Engineer: The target is a Pseudomonadota nuclease of the HNH/ENDO VII superfamily with a conserved AHH motif, possibly just one domain of it: MEKSGVTRPANSAAHHIVGDTSKEAAPARAILAKYGIDVDSELNGVFLPNRNNSDDLGGILHNGKHPNTYFQKVNQLIQNADLGGKQAVLDQLQTIRETLQNASRDMPWKSVLSEL

The starting antibody Fv, with heavy (HC) and light (LC) chains each numbered sequentially, is: VH: EVQLVQSGAEVKKPGASVKVSCKASGYNFLLYYIHWVRQAPGQGLEWIGGIFPRSGSTFYRRKFQGRVTMTADTSTSTVYMELSSLRSEDTAVYYCARIAKLITLAFKYWGQGTLVTVSS VL: DVQVTQSPSSLSASVGDRVTITCRSSQSLIYYNGYNVLSWYLHKPGKAPQLLIYEASNRASGVPDRFSGSGSGTDFTLTISSLQPEDFATYYCQQNLIFQFTFGQGTKVEIK

Co-folded model of the target and the binder:
Amino acid sequence: MEKSGVTRPANSAAHHIVGDTSKEAAPARAILAKYGIDVDSELNGVFLPNRNNSDDLGGILHNGKHPNTYFQKVNQLIQNADLGGKQAVLDQLQTIRETLQNASRDMPWKSVLSEL
Amino acid sequence: EVQLVQSGAEVKKPGASVKVSCKASGYNFLLYYIHWVRQAPGQGLEWIGGIFPRSGSTFYRRKFQGRVTMTADTSTSTVYMELSSLRSEDTAVYYCARIAKLITLAFKYWGQGTLVTVSS
Amino acid sequence: DVQVTQSPSSLSASVGDRVTITCRSSQSLIYYNGYNVLSWYLHKPGKAPQLLIYEASNRASGVPDRFSGSGSGTDFTLTISSLQPEDFATYYCQQNLIFQFTFGQGTKVEIK
């Protein structure tokens, strides 16, 4: 996200769709690397409201903790997209980004993940 | 509920083009590929390709490369499949289809089918 | 490209019979974490195809318990434990390894 030129909304933070360091995201991270998709680029990024966000930026509150099912779902979605090559992976990242951004701050993870 | 509604039957001459529409409802149109599958008389099912509406990205079976074009109109939630240089063997029922869930690559939702007849 | 071949191409059976259809892939359909990228469909004239089984063995929502899928790698089986009158149709296996949704040639199940 930092390299993208995308303007960051106030009281939000850039987050990785596929985590850059977490052990649980290693399968999806390997696929991004296979296609030369920079894990730190806008292609893998999403702006989510932080704890102090008052601008009603749609999306789940990111507090640094994801349920294990988040990692499992993201891995599966990226693995499925790998069947279709690089563009399918990019399209899937966009689908995940929109799903996360459209979630309300209070929406439980179970509800967000069921839409995937 | 997820619904895919296709345009009506077409009769075309060899060498012409046909454009079949598939209007989607009951889900977020931008998040799913729409695929096309056909069945010629006496033949099995044949996948043609698919389109991702948000990006316009397409994947075509090699057999159809150069003759098929898929487009999406996000304002009407409609996908179009155009097949050019029609031959009699392109006579078939054409279906649009969508996967069950993002994590499941099996076609759960299907349009009603559009008969395209190519005859001289 | 990955080819899938069904056997038999047609069969005749009576209501109540156990029916078995096989699907063979030209290469392994095992993908990440052991998932098999294979589905089974039912298709009747004048109707859209109907998904029966996905990921080799998972029954799709609303599909009766008499339908089951099994197999892994290159060899897969669809079983109808007790054939019903509404089951006379053509059945297709389908694979989508590398986004190439290849269908088998079909198996027509006819009433004896």

Analyst: All structures and binding effects here are computed rather than measured, so they may be mistaken.

Engineer: Can you tell me whether methionine in place of LC Phe99 damages the interface?

Analyst: No, binding is predicted to hold. Both side chains lie against target Leu83 and Gly84 from CDR-L3, which suggests that a flexible hydrophobic group covers this patch as well as a ring does. The parent, our best design so far, keeps phenylalanine.

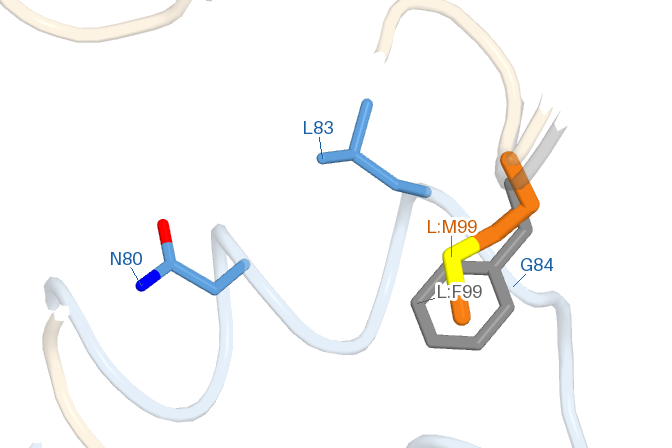
Methionine (orange) replaces LC Phe99 (gray) near target Asn80, Leu83 and Gly84 (blue). Here and below, any dashes link polar atoms that lie close in one sampled model; the discussion ignores those that don't recur across predictions.

Engineer: In which direction does glutamine in place of LC Tyr35 push binding?

Analyst: Nowhere; predicted binding stays put. This CDR-L1 tyrosine rests against target Gln76. Glutamine hydrogen-bonds to that residue instead, and LC Asn33 gains a bond to it too. Trading packing for polar contacts seems to come out even, and the parent is unchanged.

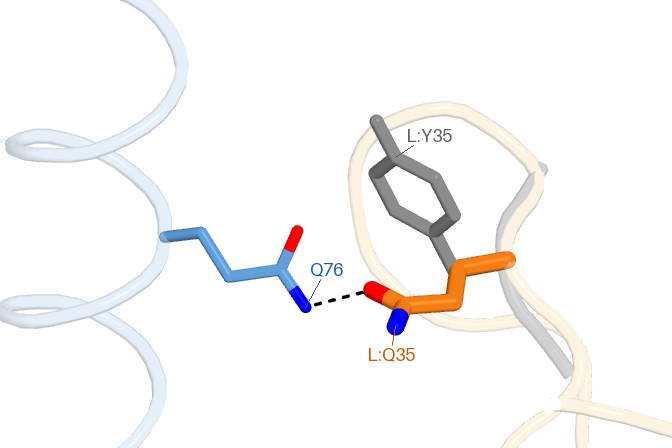
Glutamine replaces LC Tyr35 beside target Gln76, with the old binder laid onto the new pose.

Engineer: Tell me whether serine in place of HC Leu31 affects binding.

Analyst: It seems to: predicted binding weakens sharply. The CDR-H1 leucine packs against target Thr95 and Glu98, and serine may be too small and polar to cover them. The variant cannot be placed reliably on the target, so its own contacts are unknown. Leucine stays.

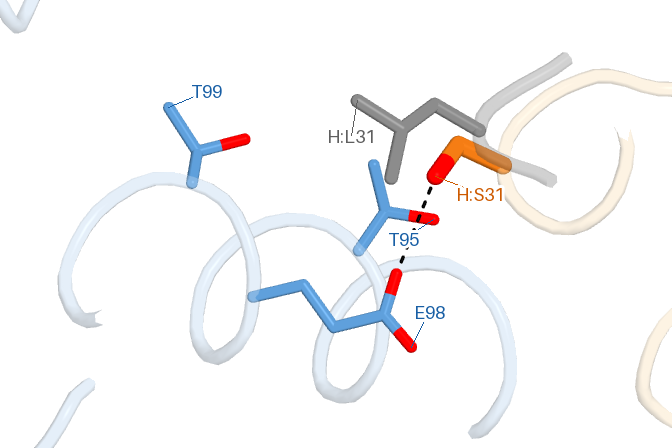
Serine replaces HC Leu31 near target Thr95, Glu98 and Thr99.

Engineer: Does aspartate in place of that same HC Leu31 damage the interface?

Analyst: Yes, binding is expected to suffer badly, again with no trustworthy model of the complex. Aspartate could repel target Glu98, but uncharged serine also fares poorly, so losing leucine's hydrophobic bulk is the likelier shared cause. The mutation is dropped.

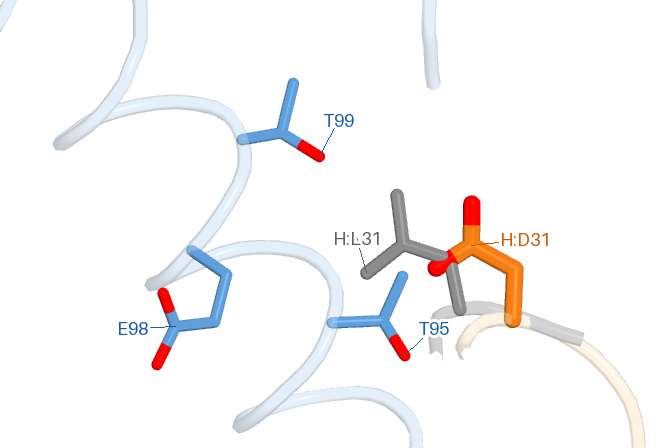
Aspartate replaces HC Leu31 near target Thr95, Glu98 and Thr99.

Engineer: Which way does tyrosine in place of LC Phe99 move binding?

Analyst: Neither way, as modelled. The ring still meets target Leu83 and Gly84, and the added hydroxyl finds no steady partner. Together with methionine, this points to a position that accepts several large side chains. The starting design remains the parent.

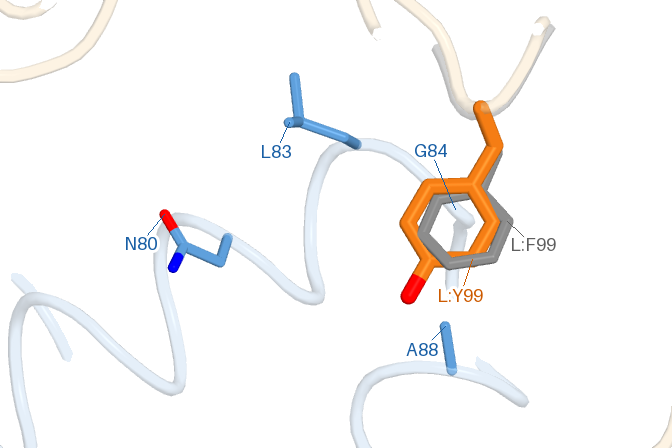
Tyrosine replaces LC Phe99 near target Asn80, Leu83, Gly84 and Ala88.

Engineer: Do valine in place of HC Ile103 and tyrosine in place of LC Val37 together affect binding?

Analyst: They seem to: predicted binding improves. In CDR-H3, valine keeps isoleucine's packing against target Gln76 and Leu77 and adds Leu116. Its backbone also hydrogen-bonds to target Asn80 and to the backbone of Leu116, perhaps because the smaller side chain lets the loop settle closer.

In CDR-L1, Val37 has no lasting contact, whereas the longer tyrosine hydrogen-bonds to target Asn80 and leans on Leu83. LC Asn33 also gains a bond to target Gln79. Neither mutation can take the credit alone, and both enter the new parent.

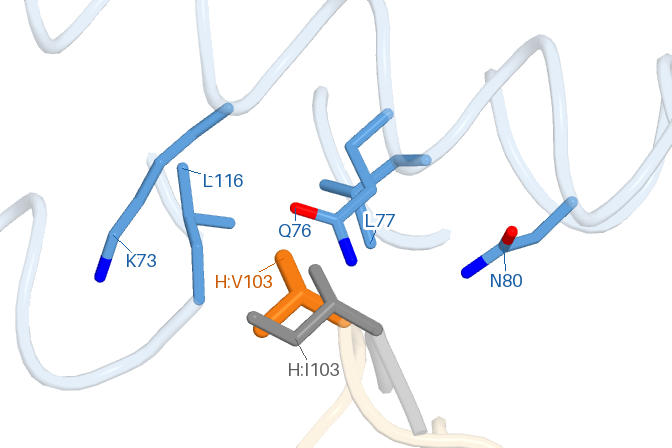
Valine replaces HC Ile103 among target Lys73, Gln76, Leu77, Asn80 and Leu116.

Engineer: Would proline in place of LC Ile98 damage the interface?

Analyst: No, it is predicted to benefit binding. The CDR-L3 isoleucine only grazes target Leu83, while proline packs against both Leu83 and Asn80. Its compact, rigid ring may fit the loop more closely to the target helix. The gain comes despite losses elsewhere: the hydrogen bonds from HC Leu31's backbone to target Thr95 and from HC Tyr33 to target Asp91, and HC Leu105's packing against target Asn80. Proline is carried forward.

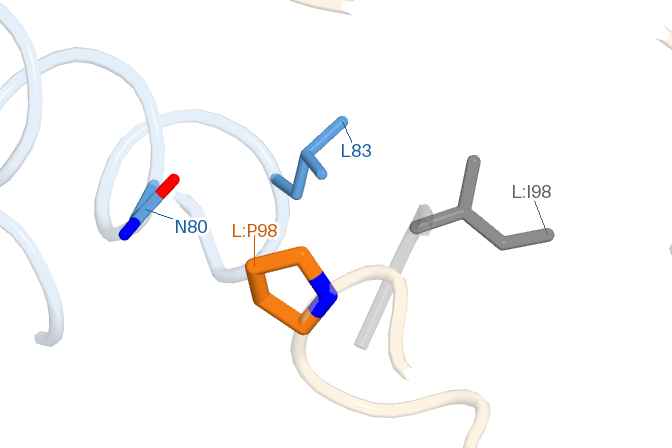
Proline replaces LC Ile98 near target Asn80 and Leu83, with the old binder laid onto the new pose.

Engineer: In which direction does phenylalanine in place of LC Tyr32 push binding?

Analyst: Computed binding stays about level. Either ring rests on target Gln79 from CDR-L1, so the hydroxyl appears dispensable in this parent. With nothing gained, tyrosine stays.

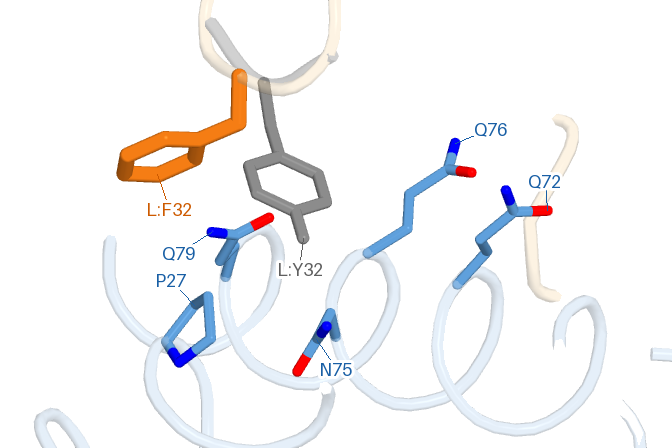
Phenylalanine replaces LC Tyr32 near target Asn75, Gln76 and Gln79.

Engineer: Tell me whether aspartate in place of HC Arg54, with threonine in place of LC Tyr31, affects binding.

Analyst: It seems to: predicted binding falls steeply. In the parent, the CDR-H2 arginine lies along target Gln94 and forms a salt bridge with Glu98. The CDR-L1 tyrosine hydrogen-bonds to the backbone of target Gln79 and covers Leu83. Aspartate would put like charges together, and threonine is probably too short for tyrosine's role. The variant's placement is too uncertain to confirm either idea, and the two effects cannot be separated. Neither mutation is kept.

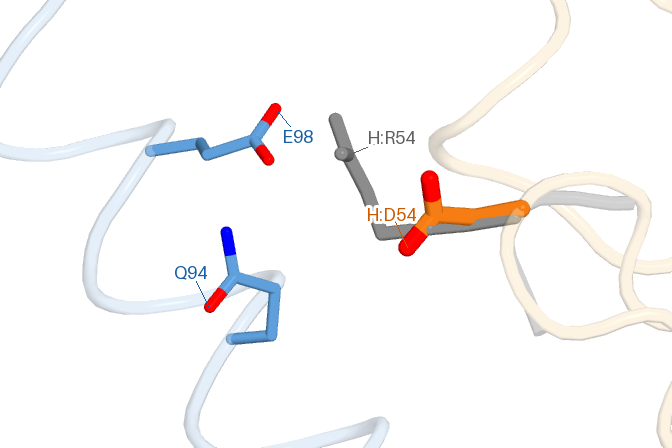
Aspartate replaces HC Arg54 near target Gln94 and Glu98, with the variant laid onto the earlier design's pose.

Engineer: Does glutamine in place of LC Asn33 harm the interface?

Analyst: No, binding is expected to hold. In this parent the CDR-L1 asparagine has no persistent contact with the target, and lengthening it by one carbon creates none. Asparagine stays.

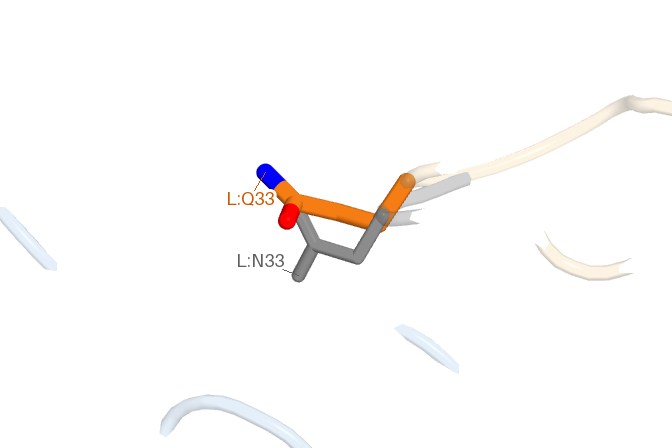
Glutamine replaces LC Asn33, with no target residue close enough to be drawn.

Engineer: Where do threonines in place of both LC Tyr35 and LC Tyr37 take binding?

Analyst: Predicted binding hardly moves. In the parent, LC Tyr35 just brushes target Gln76, while LC Tyr37 packs against target Asn80 and hydrogen-bonds to it. Neither threonine keeps a steady contact. The contacts don't explain why that loss costs so little, but neither ring seems essential here. The parent retains both tyrosines.

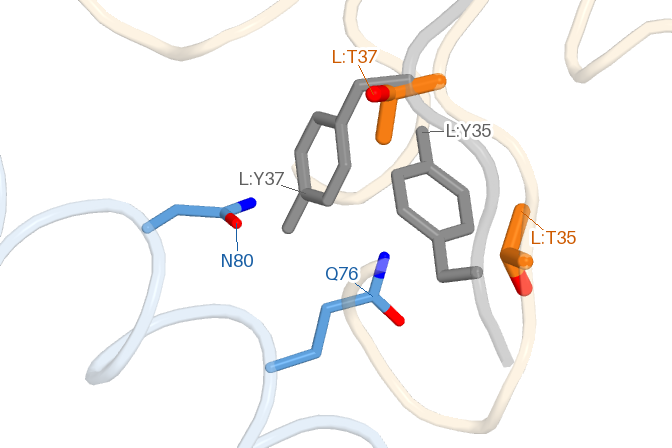
Threonines replace LC Tyr35 and LC Tyr37 near target Gln76 and Asn80.

Engineer: Does proline in place of HC Leu102 affect binding?

Analyst: It seems to: modelled binding improves. Proline preserves this CDR-H3 position's packing against target Thr95 and Leu116, though the backbone hydrogen bond with Leu116 disappears. HC Leu31 regains its backbone bond to target Thr95, and HC Tyr33 now both bonds to and packs against target Asp91.

Also lost are HC Phe59's contact with target Gly84, HC Val103's backbone bond to target Gln76 and LC Pro98's contact with target Asn80. Proline restricts backbone motion, so it may hold the loop in a shape that suits the target. This variant becomes the parent.

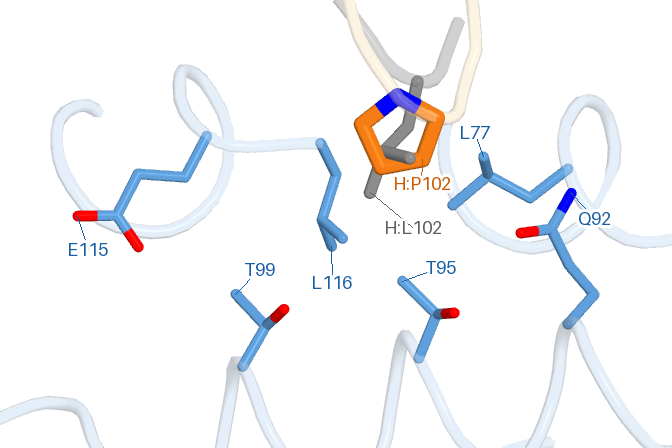
Proline replaces HC Leu102 near target Leu77, Thr95 and Leu116.

Engineer: Can you tell me whether isoleucine in place of HC Pro102, with glutamine in place of LC Pro98, damages the interface?

Analyst: Yes, binding is predicted to suffer greatly. Isoleucine keeps the contacts with target Thr95 and Leu116, adds Leu77 and restores the backbone bond with Leu116. Glutamine, however, only skims target Leu83, where proline covers Leu83 and Gly84.

LC Tyr31 gains contacts with target Asp82, and LC Asn33 with target Gln79. Meanwhile HC Tyr33 loses its packing against target Asp91, and LC Tyr32 against target Gln79 and Leu83. Removing both prolines may loosen the loops, but the blame cannot be assigned to either mutation. Both prolines stay.

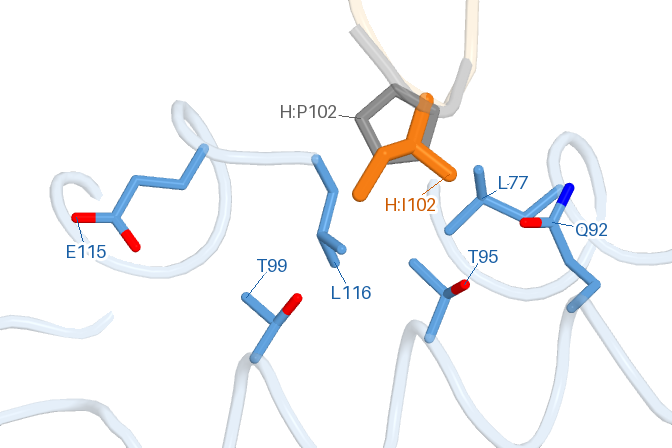
Isoleucine replaces HC Pro102 near target Leu77, Thr95 and Leu116.

Engineer: In which direction does lysine in place of LC Tyr35 push binding?

Analyst: Downward, by prediction. Tyrosine sits against target Gln76 in this parent, and lysine scarcely reaches it. LC Asn33 loses its hydrogen bonds to target Gln76 and Gln79, and LC Tyr32 loses contact with target Leu83. Earlier parents tolerate glutamine here, and threonine within a pair, so lysine's charge may matter more than the missing ring. The mutation is dropped.

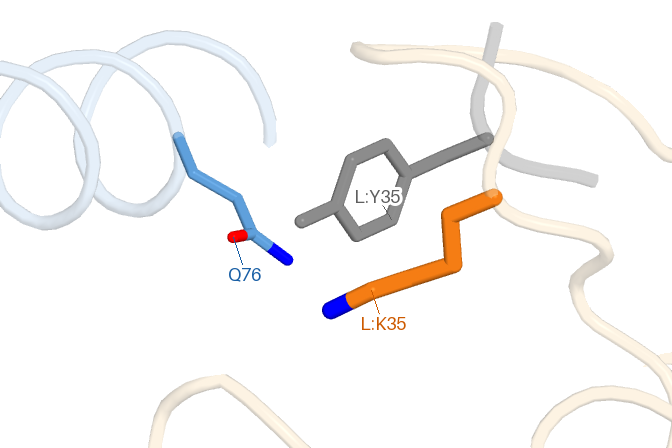
Lysine replaces LC Tyr35 beside target Gln76.

Engineer: Tell me whether proline in place of HC Leu105, combined with lysine in place of LC Tyr35, affects binding.

Analyst: It seems to: predicted binding weakens. The CDR-H3 leucine touches target Asn80, whereas proline makes no stable contact. This time lysine packs against target Gln76 and hydrogen-bonds to it. HC Phe59 regains contact with target Gly84, and LC Pro98 with target Asn80. However, HC Tyr33 loses its packing against target Asp91, and LC Tyr32 loses its contacts with target Asp82 and Leu83. Lysine is unfavorable alone, so proline's own effect is unclear. Neither is kept.

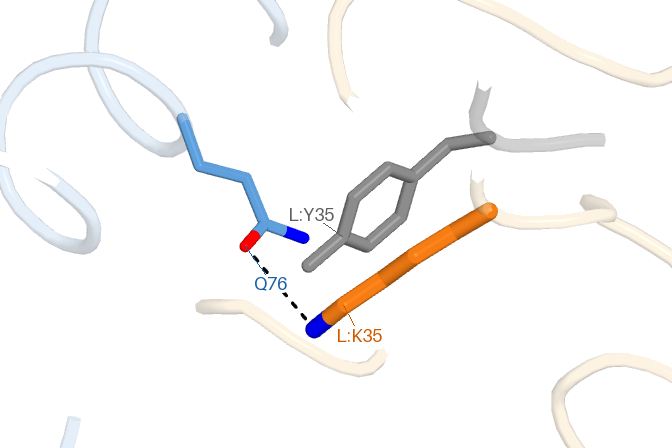
Lysine replaces LC Tyr35 beside target Gln76 in the double variant.

Engineer: Which design is best overall?

Analyst: The one with HC Pro102, HC Val103, LC Tyr37 and LC Pro98. It is predicted to bind far better than the starting design, and its interface is modelled with confidence.

Its sequence is: VH: EVQLVQSGAEVKKPGASVKVSCKASGYNFLLYYIHWVRQAPGQGLEWIGGIFPRSGSTFYRRKFQGRVTMTADTSTSTVYMELSSLRSEDTAVYYCARIAKPVTLAFKYWGQGTLVTVSS VL: DVQVTQSPSSLSASVGDRVTITCRSSQSLIYYNGYNYLSWYLHKPGKAPQLLIYEASNRASGVPDRFSGSGSGTDFTLTISSLQPEDFATYYCQQNLPFQFTFGQGTKVEIK

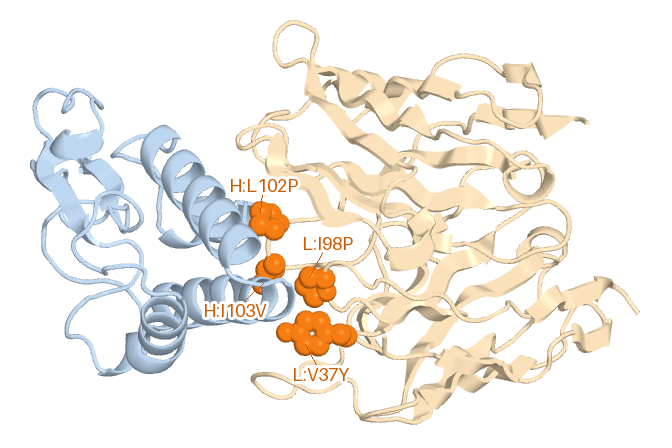
The final complex shows the target in pale blue and the binder in pale orange, with side chains that differ from the start as orange spheres.

Engineer: What does this target want from a binder?

Analyst: The predictions favor close packing along its mostly helical surface, supported by polar contacts. Near target Thr95 and Glu98, they favor a bulky hydrophobic residue like HC Leu31, with HC Arg54 supplying a complementary charge. Target Asp91 takes hydrogen bonds from HC Tyr33, Ser55 and Ser57, though no variant tests those positions.

They also favor compact, rigid prolines at HC 102, against target Thr95 and Leu116, and at LC 98, against target Leu83 and Gly84. The small hydrophobic HC Val103 and the longer, hydrogen-bonding LC Tyr37 are supported only as a pair. There is some freedom at LC 99, which accepts methionine or tyrosine, and at LC 32, which accepts phenylalanine.

The predictions argue against small polar or acidic residues at HC 31, lysine at LC 35, aspartate at HC 54 paired with threonine at LC 31, and exchanging the two prolines together for isoleucine and glutamine.